Our target is a helix-turn-helix protein from Sphingobacteriaceae, possibly one domain of a longer chain. The site spans helical surfaces and their adjoining loops, where a hydrophobic patch lies beside polar side chains and exposed backbone. We approach it with a 119-residue nanobody, numbered sequentially along the chain rather than by an antibody convention.

Here is the target: MAKKEKKEPIYRIGAILAEQGVKKEVFAGLVGVNSGTVSEWINHKGYPEASRLPKIAEVLNVNRQLLLIETKPKEGKSPAQIKTEEKETR

And here is the starting nanobody: QVKLQESGGGLVQPGESLTLSCAVSVRLSDVNWMGWYRQAPGKQREMVASILRSGETVYLDSVKGRFTVSRDNTKNTVKLQMNSLKPEDTAIYYCNAHYRYGGRVRTYWGQGTQVTVSS

The predicted pose of the binder on its target:
Amino acid sequence: MAKKEKKEPIYRIGAILAEQGVKKEVFAGLVGVNSGTVSEWINHKGYPEASRLPKIAEVLNVNRQLLLIETKPKEGKSPAQIKTEEKETR
Amino acid sequence: QVKLQESGGGLVQPGESLTLSCAVSVRLSDVNWMGWYRQAPGKQREMVASILRSGETVYLDSVKGRFTVSRDNTKNTVKLQMNSLKPEDTAIYYCNAHYRYGGRVRTYWGQGTQVTVSS
């Protein structure tokens, strides 16, 4: 069988399950998927279809945006910060 | 804070029936989902039956057609009707509740009730 490659982590479903004390087999049954599918979501080897997100959020009783891993946009450096760093590295 | 109390366990012979009850200390209509789980000696705890706020139910394959989960919001209870019991159903049965309070979601568990089906 072909080995699934790891994908970019987008969903924090595994973290939420751990926080709430919900086992993946229980979650799988409540969502209507098999445990292997949930394992793929937790290990970032597959994504839930967008049409499943309302059910997933309902089962976990969280806002849908909480399902996403939070990211921060990259901040640029000011000219003063650049000059300071150049001084330190010479 | 959320308290759950199971009752109705006991010793029965194969083919007999039992009804388990779980009393909940909060309004059952505020609970997201509740379920019945069991743990036999040396085995992991497994989901037996669950009921969502919507009324949708989910069952372990080996109990489908024999067990029925139901709720009574006016009595704040969830029940598990267990028919055609087999020795393989012997376990400690726990109820749980998935409940949001104070912005936090937790799973709350009862202490369990023993069901023994003689072999």

All the structures and effects on binding here are computed estimates, untested by experiment.

At the start, the binder's W33, in CDR1, rests against target V22, V26, L30 and V59, while its neighbor N32 hydrogen-bonds to the target's backbone. From CDR2, E56 forms a salt bridge with target K55. From CDR3, H98, V105 and T107 gather around target Q20. Each design alters the best binder so far, which we call the baseline, and is compared with it.

## Design 1: R100Y

We begin in CDR3, where the binder's R100 hydrogen-bonds to the backbone of target N61. Evaluating R100Y suggests much poorer binding, so we keep the starting sequence. The variant has no reliable bound arrangement. Tyrosine replaces a flexible, positive side chain with a rigid, neutral ring, which may fit this edge of the site badly.

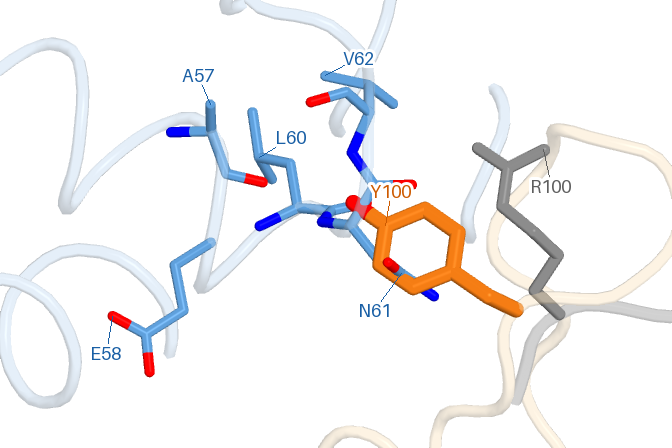
R100Y overlaid on the baseline's pose near target E58, L60 and N61, with the old side chain gray, the new one orange and target residues blue. Here and below, any dashes link polar atoms that lie close in one sampled model; the text goes by what most predictions agree on, which may be fewer bonds.

## Design 2: L52N

The binder's L52, in CDR2, only grazes target L30 and K55. When we model L52N, it greatly hurts predicted binding, and we set it aside. No convincing complex emerges. Asparagine is close to leucine in size but polar, so even this light contact may depend on leucine's nonpolar shape.

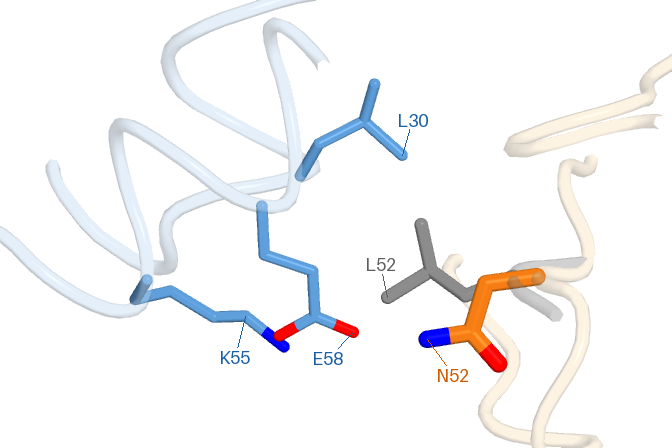
L52N overlaid on the baseline's pose, with target L30, K55 and E58.

## Design 3: R100K

Back to R100 and its hydrogen bond to the backbone of target N61. R100K leaves the binder about equally potent in the prediction, and the baseline stands. Lysine just brushes N61, so the hydrogen bond looks dispensable. What lysine shares with arginine, and tyrosine lacks, is flexibility and positive charge, and those may matter more.

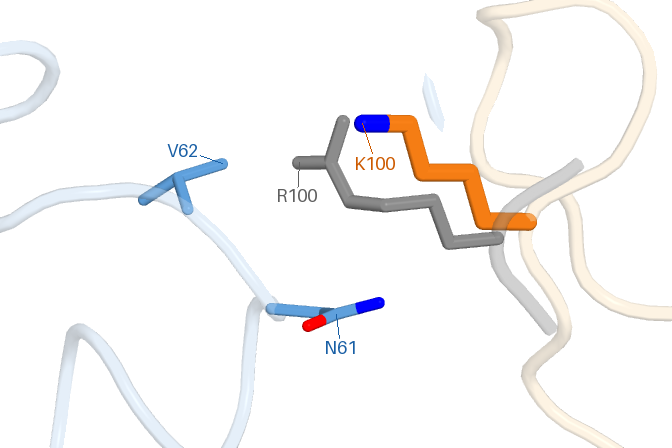
R100K beside target N61 and V62.

## Design 4: L28I

The binder's L28 sits in CDR1 and has no lasting contact with the target. With L28I introduced, the predicted affinity holds roughly steady, and we retain leucine. Isoleucine makes no stable contact either. It has the same volume and similar hydrophobicity, so the loop probably accommodates it with little adjustment.

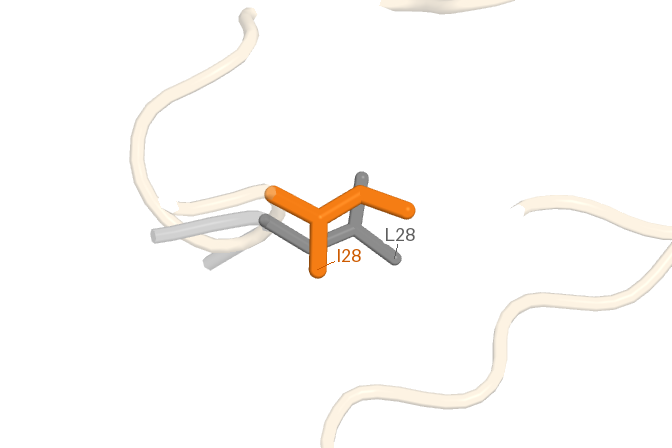
L28I, with no target residue near enough to show.

## Design 5: N32Q

In CDR1, N32 hydrogen-bonds to the backbone of target E58 and V59 and leans against N61. For N32Q, the predicted change in binding is a large decrease, and we drop it. The model cannot place this variant with confidence. Glutamine keeps the amide but adds a methylene, which probably carries it past the spot where those backbone groups can meet it.

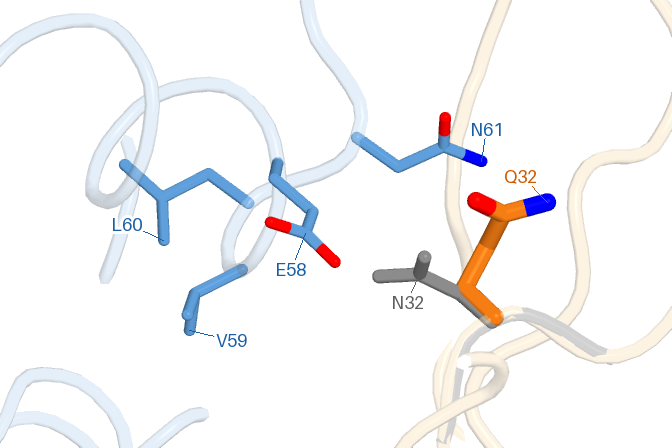
N32Q overlaid on the baseline's pose, with target E58 through N61.

## Design 6: N32D and S50D

Now we pair N32D, at that same backbone-binding position, with S50D in CDR2, where serine lightly touches target L30. Modeling the pair suggests far weaker binding, so neither is kept. The bound position becomes uncertain. Aspartate cannot donate hydrogen bonds as asparagine does, and at position 50 it puts a charge beside a hydrophobic residue. Either could be responsible.

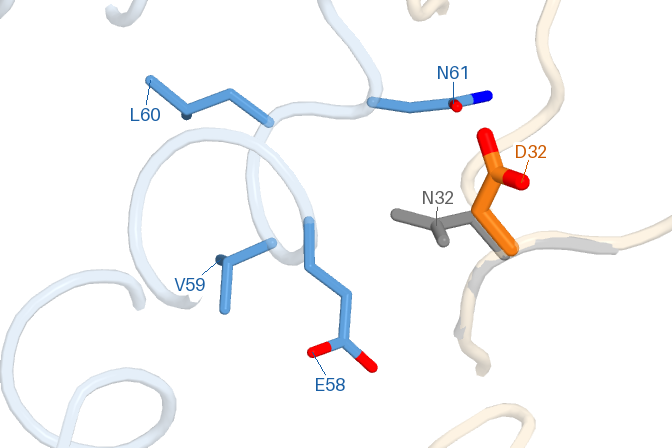
N32D overlaid on the baseline's pose, with target E58 through N61.

## Design 7: Y101R

The binder's Y101, in CDR3, makes no persistent contact with the target. Y101R turns out to help predicted binding, a clear gain, and this becomes our baseline. Arginine has no stable partner on the target either, so contacts do not explain the result. An effect on the loop's shape or charge is possible.

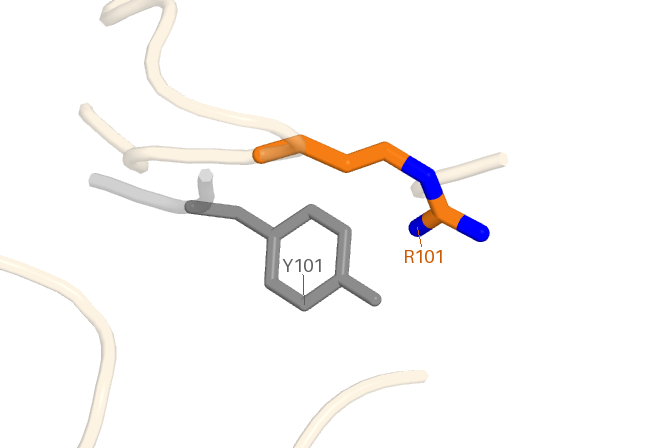
Y101R, with no target residue in range.

## Design 8: T57I

In CDR2, T57 lies next to the salt-bridging E56 but does not itself engage the target. T57I makes the binder neither appreciably more nor less potent in the model, so threonine stays. Isoleucine also remains out of steady contact. Both side chains branch at the beta carbon, which may preserve the local backbone.

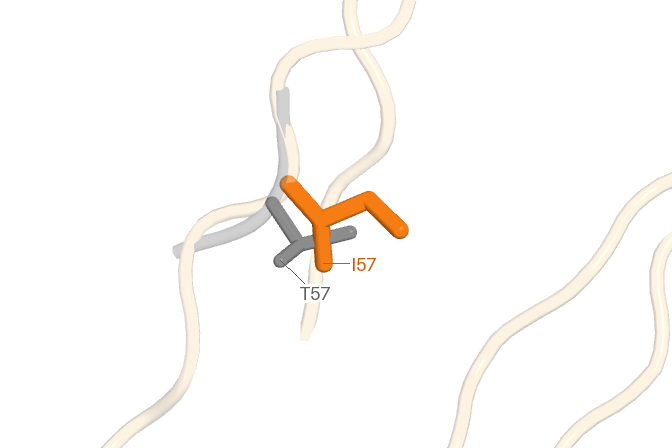
T57I, with no target residue close by.

## Design 9: H98S and R100H

Here we make two changes in CDR3. H98 hydrogen-bonds to target Q20 and rests on L60, while R100 bonds to the backbone of N61. With H98S and R100H introduced, the expected affinity falls sharply, and we discard both. No dependable pose remains. Serine may be too short to bridge Q20 and L60, and histidine at 100 is, like tyrosine, a largely uncharged ring. We cannot apportion the loss.

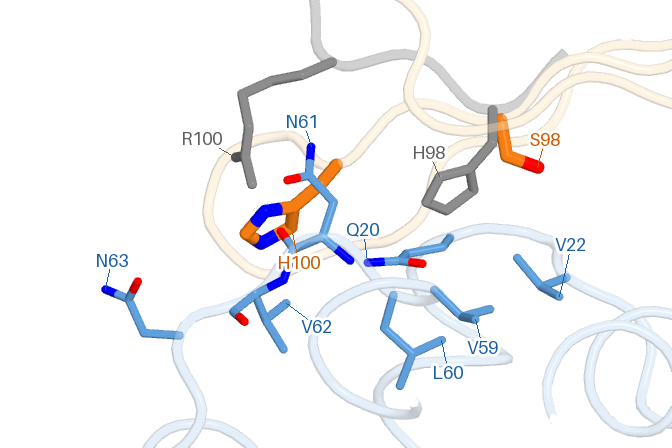
H98S and R100H overlaid on the baseline's pose, with target residues including Q20, L60 and N61.

## Design 10: H98I

This time H98, with its contacts to target Q20 and L60, changes alone. The computed effect of H98I on binding is a steep decrease, so histidine remains. The complex is no longer well defined. Isoleucine offers hydrophobic bulk but no side-chain hydrogen bond, which suggests that this position needs histidine's combination of a flat packing surface and polar atoms.

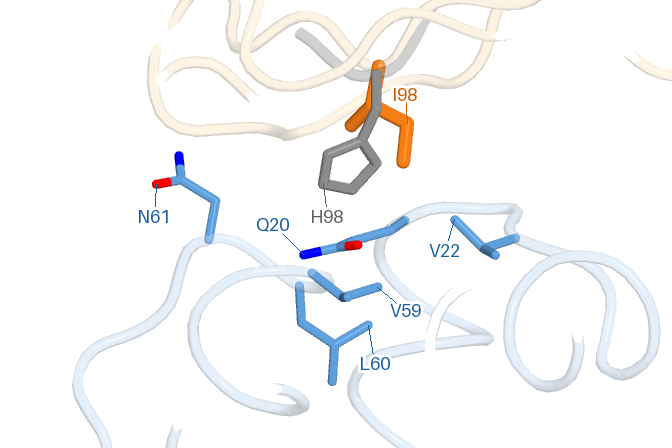
H98I among target Q20, V22, V59, L60 and N61.

## Design 11: L52I

In the present baseline, the binder's L52 skims target L30, K55 and E58. The calculation for L52I suggests much poorer binding, and we keep leucine. Isoleucine yields no trustworthy pose. Since it is just as hydrophobic, nonpolar character alone seems insufficient. Moving the branch toward the backbone may disturb CDR2 or its fit against the target.

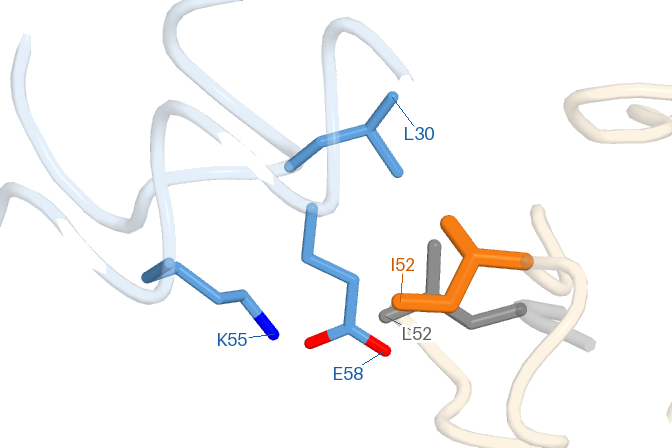
L52I beside target L30, K55 and E58.

## Design 12: Y99L and G102L

The binder's Y99 and G102 both lie in CDR3, and neither holds a contact with the target. Tested together, Y99L and G102L clearly help predicted binding, and both join Y101R in the baseline. Neither leucine makes a lasting contact. They might favor a useful loop conformation, but the interface offers no explanation, and we cannot credit either change alone.

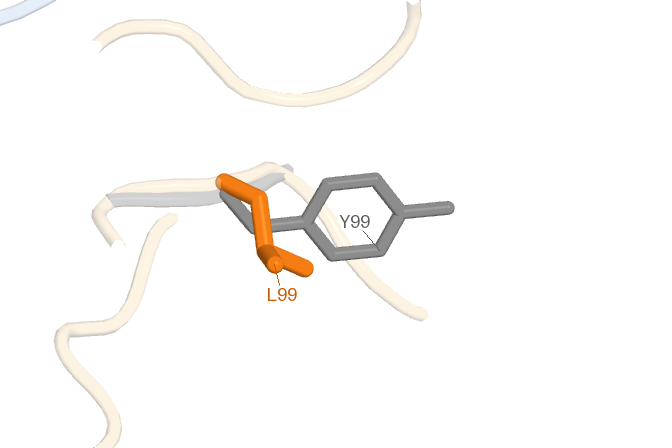
Y99L, with no target residue near enough to appear.

## Design 13: V58A

The binder's V58, in CDR2, now sits lightly against target G29 and L30. V58A renders the binder far less potent in the prediction, so we leave it behind. Alanine loses steady touch with the target. Valine's extra methyl groups may cover the rim of the hydrophobic patch or support CDR2, though the loss is large for so faint a contact.

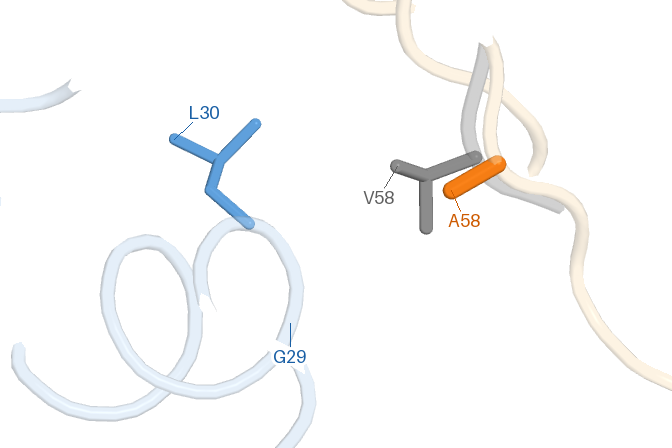
V58A near target G29 and L30.

## Design 14: L52E

By now, the binder's L52 is nestled against target E58. With L52E introduced, the predicted affinity drops steeply, and the baseline holds. The model finds no settled way to dock it. Placing one glutamate against another should be repulsive, although the neutral replacements fared badly too, so losing leucine's shape may be reason enough.

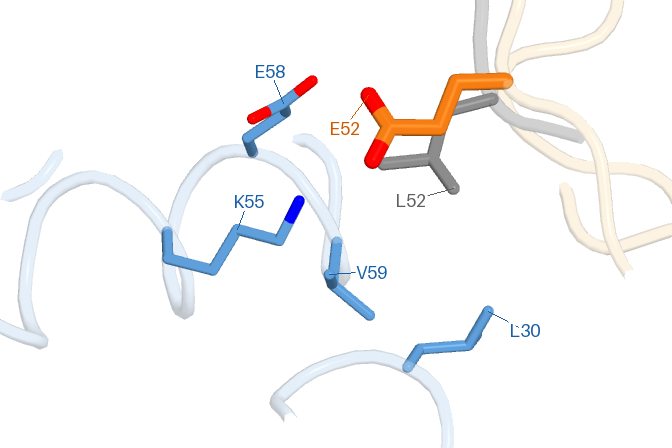
L52E overlaid on the baseline's pose, with target L30, K55, E58 and V59.

## Design 15: L52Y and S54R

Staying in CDR2, we change both L52, which lies against target E58, and S54, which only grazes it. For L52Y with S54R, the expected change in binding is a large decrease, and neither goes forward. We get no credible complex. Arginine could in principle pair with E58, but tyrosine may crowd a space suited to leucine. The effect of S54R alone remains unknown.

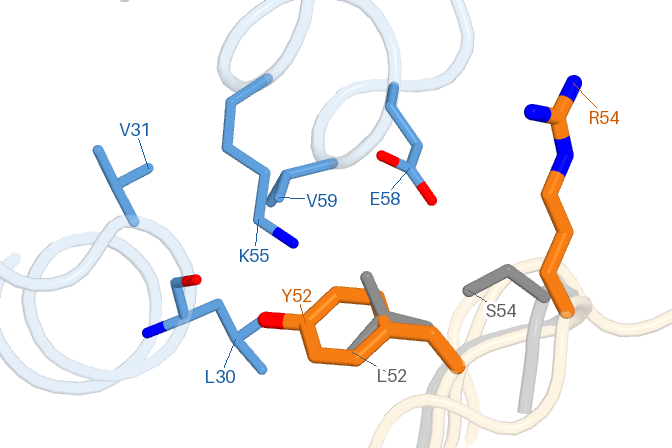
L52Y and S54R overlaid on the baseline's pose, with target residues including L30, K55 and E58.

## Design 16: L28V

We return to L28 in CDR1, still without a stable target contact. Evaluating L28V suggests much better binding, and we adopt it as the baseline. Valine does not engage the target itself, but new contacts appear in the binder's framework: M47 against target L30, and W109 against V26. The smaller side chain may let CDR1 settle differently and reseat the binder. That would fit the neutral result for full-sized isoleucine, although that was tested on an earlier baseline.

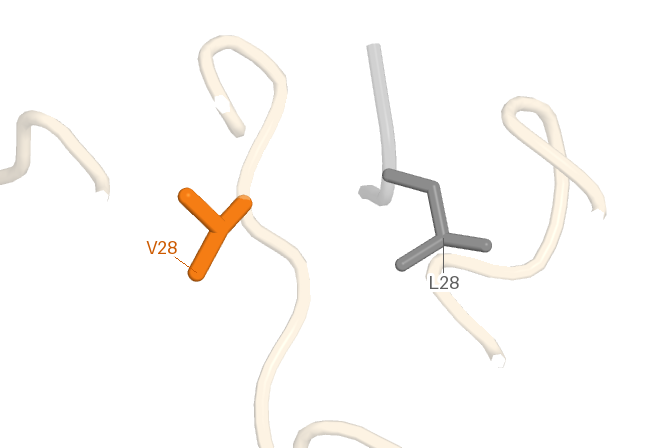
L28V, with the old binder overlaid on the new pose and no target residue in range.

## Design 17: W33R and T107N

The binder's W33 covers target V22, V26, L30 and V59 and hydrogen-bonds to the backbone of V59. In CDR3, T107 bonds to the backbone of target Q20, partly through its own backbone. Modeled together, W33R and T107N badly hurt predicted binding, and we reject the pair. No reliable pose survives. Trading a broad aromatic ring for a charge on the hydrophobic patch is a plausible cause, but T107N could also contribute.

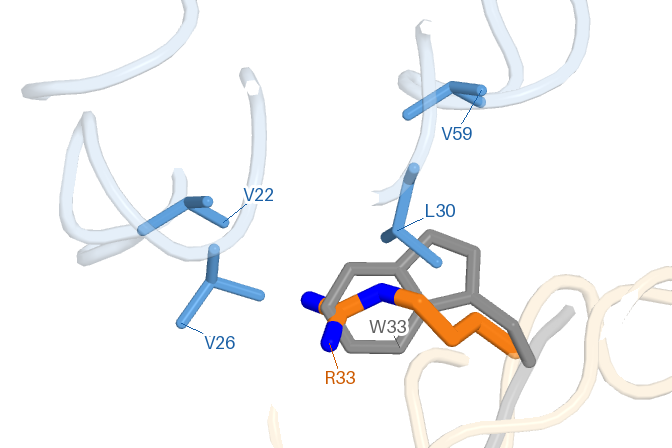
W33R against target V22, V26, L30 and V59.

## Design 18: N32Q

We revisit N32Q on the current baseline, where N32 still bonds to the backbone of target E58 and V59 and rests on N61. The change renders the binder much less potent in the model, so asparagine stays. Once more the pose is unresolved. Gains elsewhere apparently do not relax the need for an amide at just this reach.

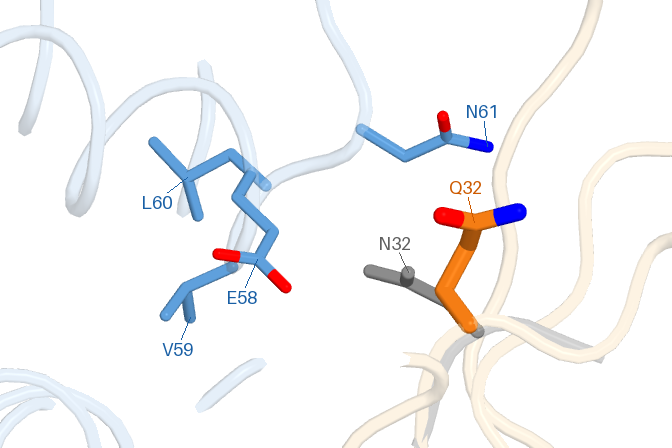
N32Q beside target E58, V59, L60 and N61.

## What this target wants

The best binder is design 16, which carries L28V, Y99L, Y101R and G102L. It is predicted to bind far better than the start, with a confidently modeled interface.

Here is its sequence: QVKLQESGGGLVQPGESLTLSCAVSVRVSDVNWMGWYRQAPGKQREMVASILRSGETVYLDSVKGRFTVSRDNTKNTVKLQMNSLKPEDTAIYYCNAHLRRLGRVRTYWGQGTQVTVSS

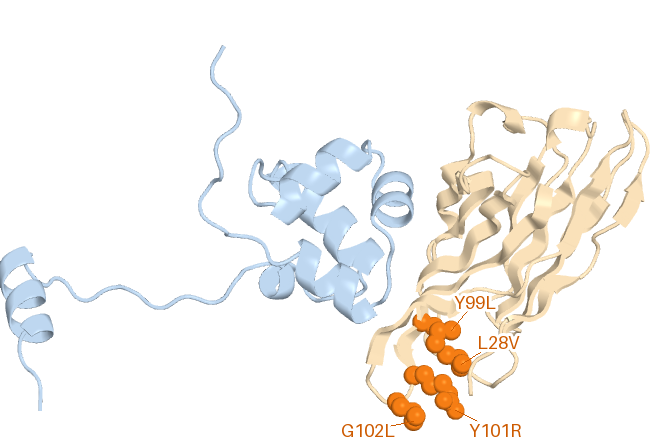
The final complex, with the target pale blue, the binder pale orange and side chains that differ from the start as orange spheres.

The predictions favor a broad aromatic side chain, W33, over the target's hydrophobic patch, supported by framework Y37 and W109 on V26, and by M47 on G29 and L30. Beside that patch they favor precise polar contacts: the short amide of N32 against the backbone of target E58 and V59, and the ring of H98 between Q20 and L60. The binder's V105 and T107 also hold Q20, and its R106 reaches the backbone of E19.

In CDR2, the models favor leucine specifically at 52 and valine over alanine at 58, with E56 paired to target K55. At binder position 100, a flexible positive side chain, arginine or lysine, fares better than a ring. Like charges remain close in two places, binder R45 near target K23 and binder E56 near target E58, and no design tested relieving them.

The predictions argue against lengthening N32, stripping the ring from H98 or reshaping L52, even with a close chemical relative. They also disfavor the designs that bring charge to the hydrophobic patch, though those changes came in pairs. Every computed gain came from CDR1 and CDR3 positions with no steady target contact, so the models favor preserving the contact residues and tuning the loops that present them.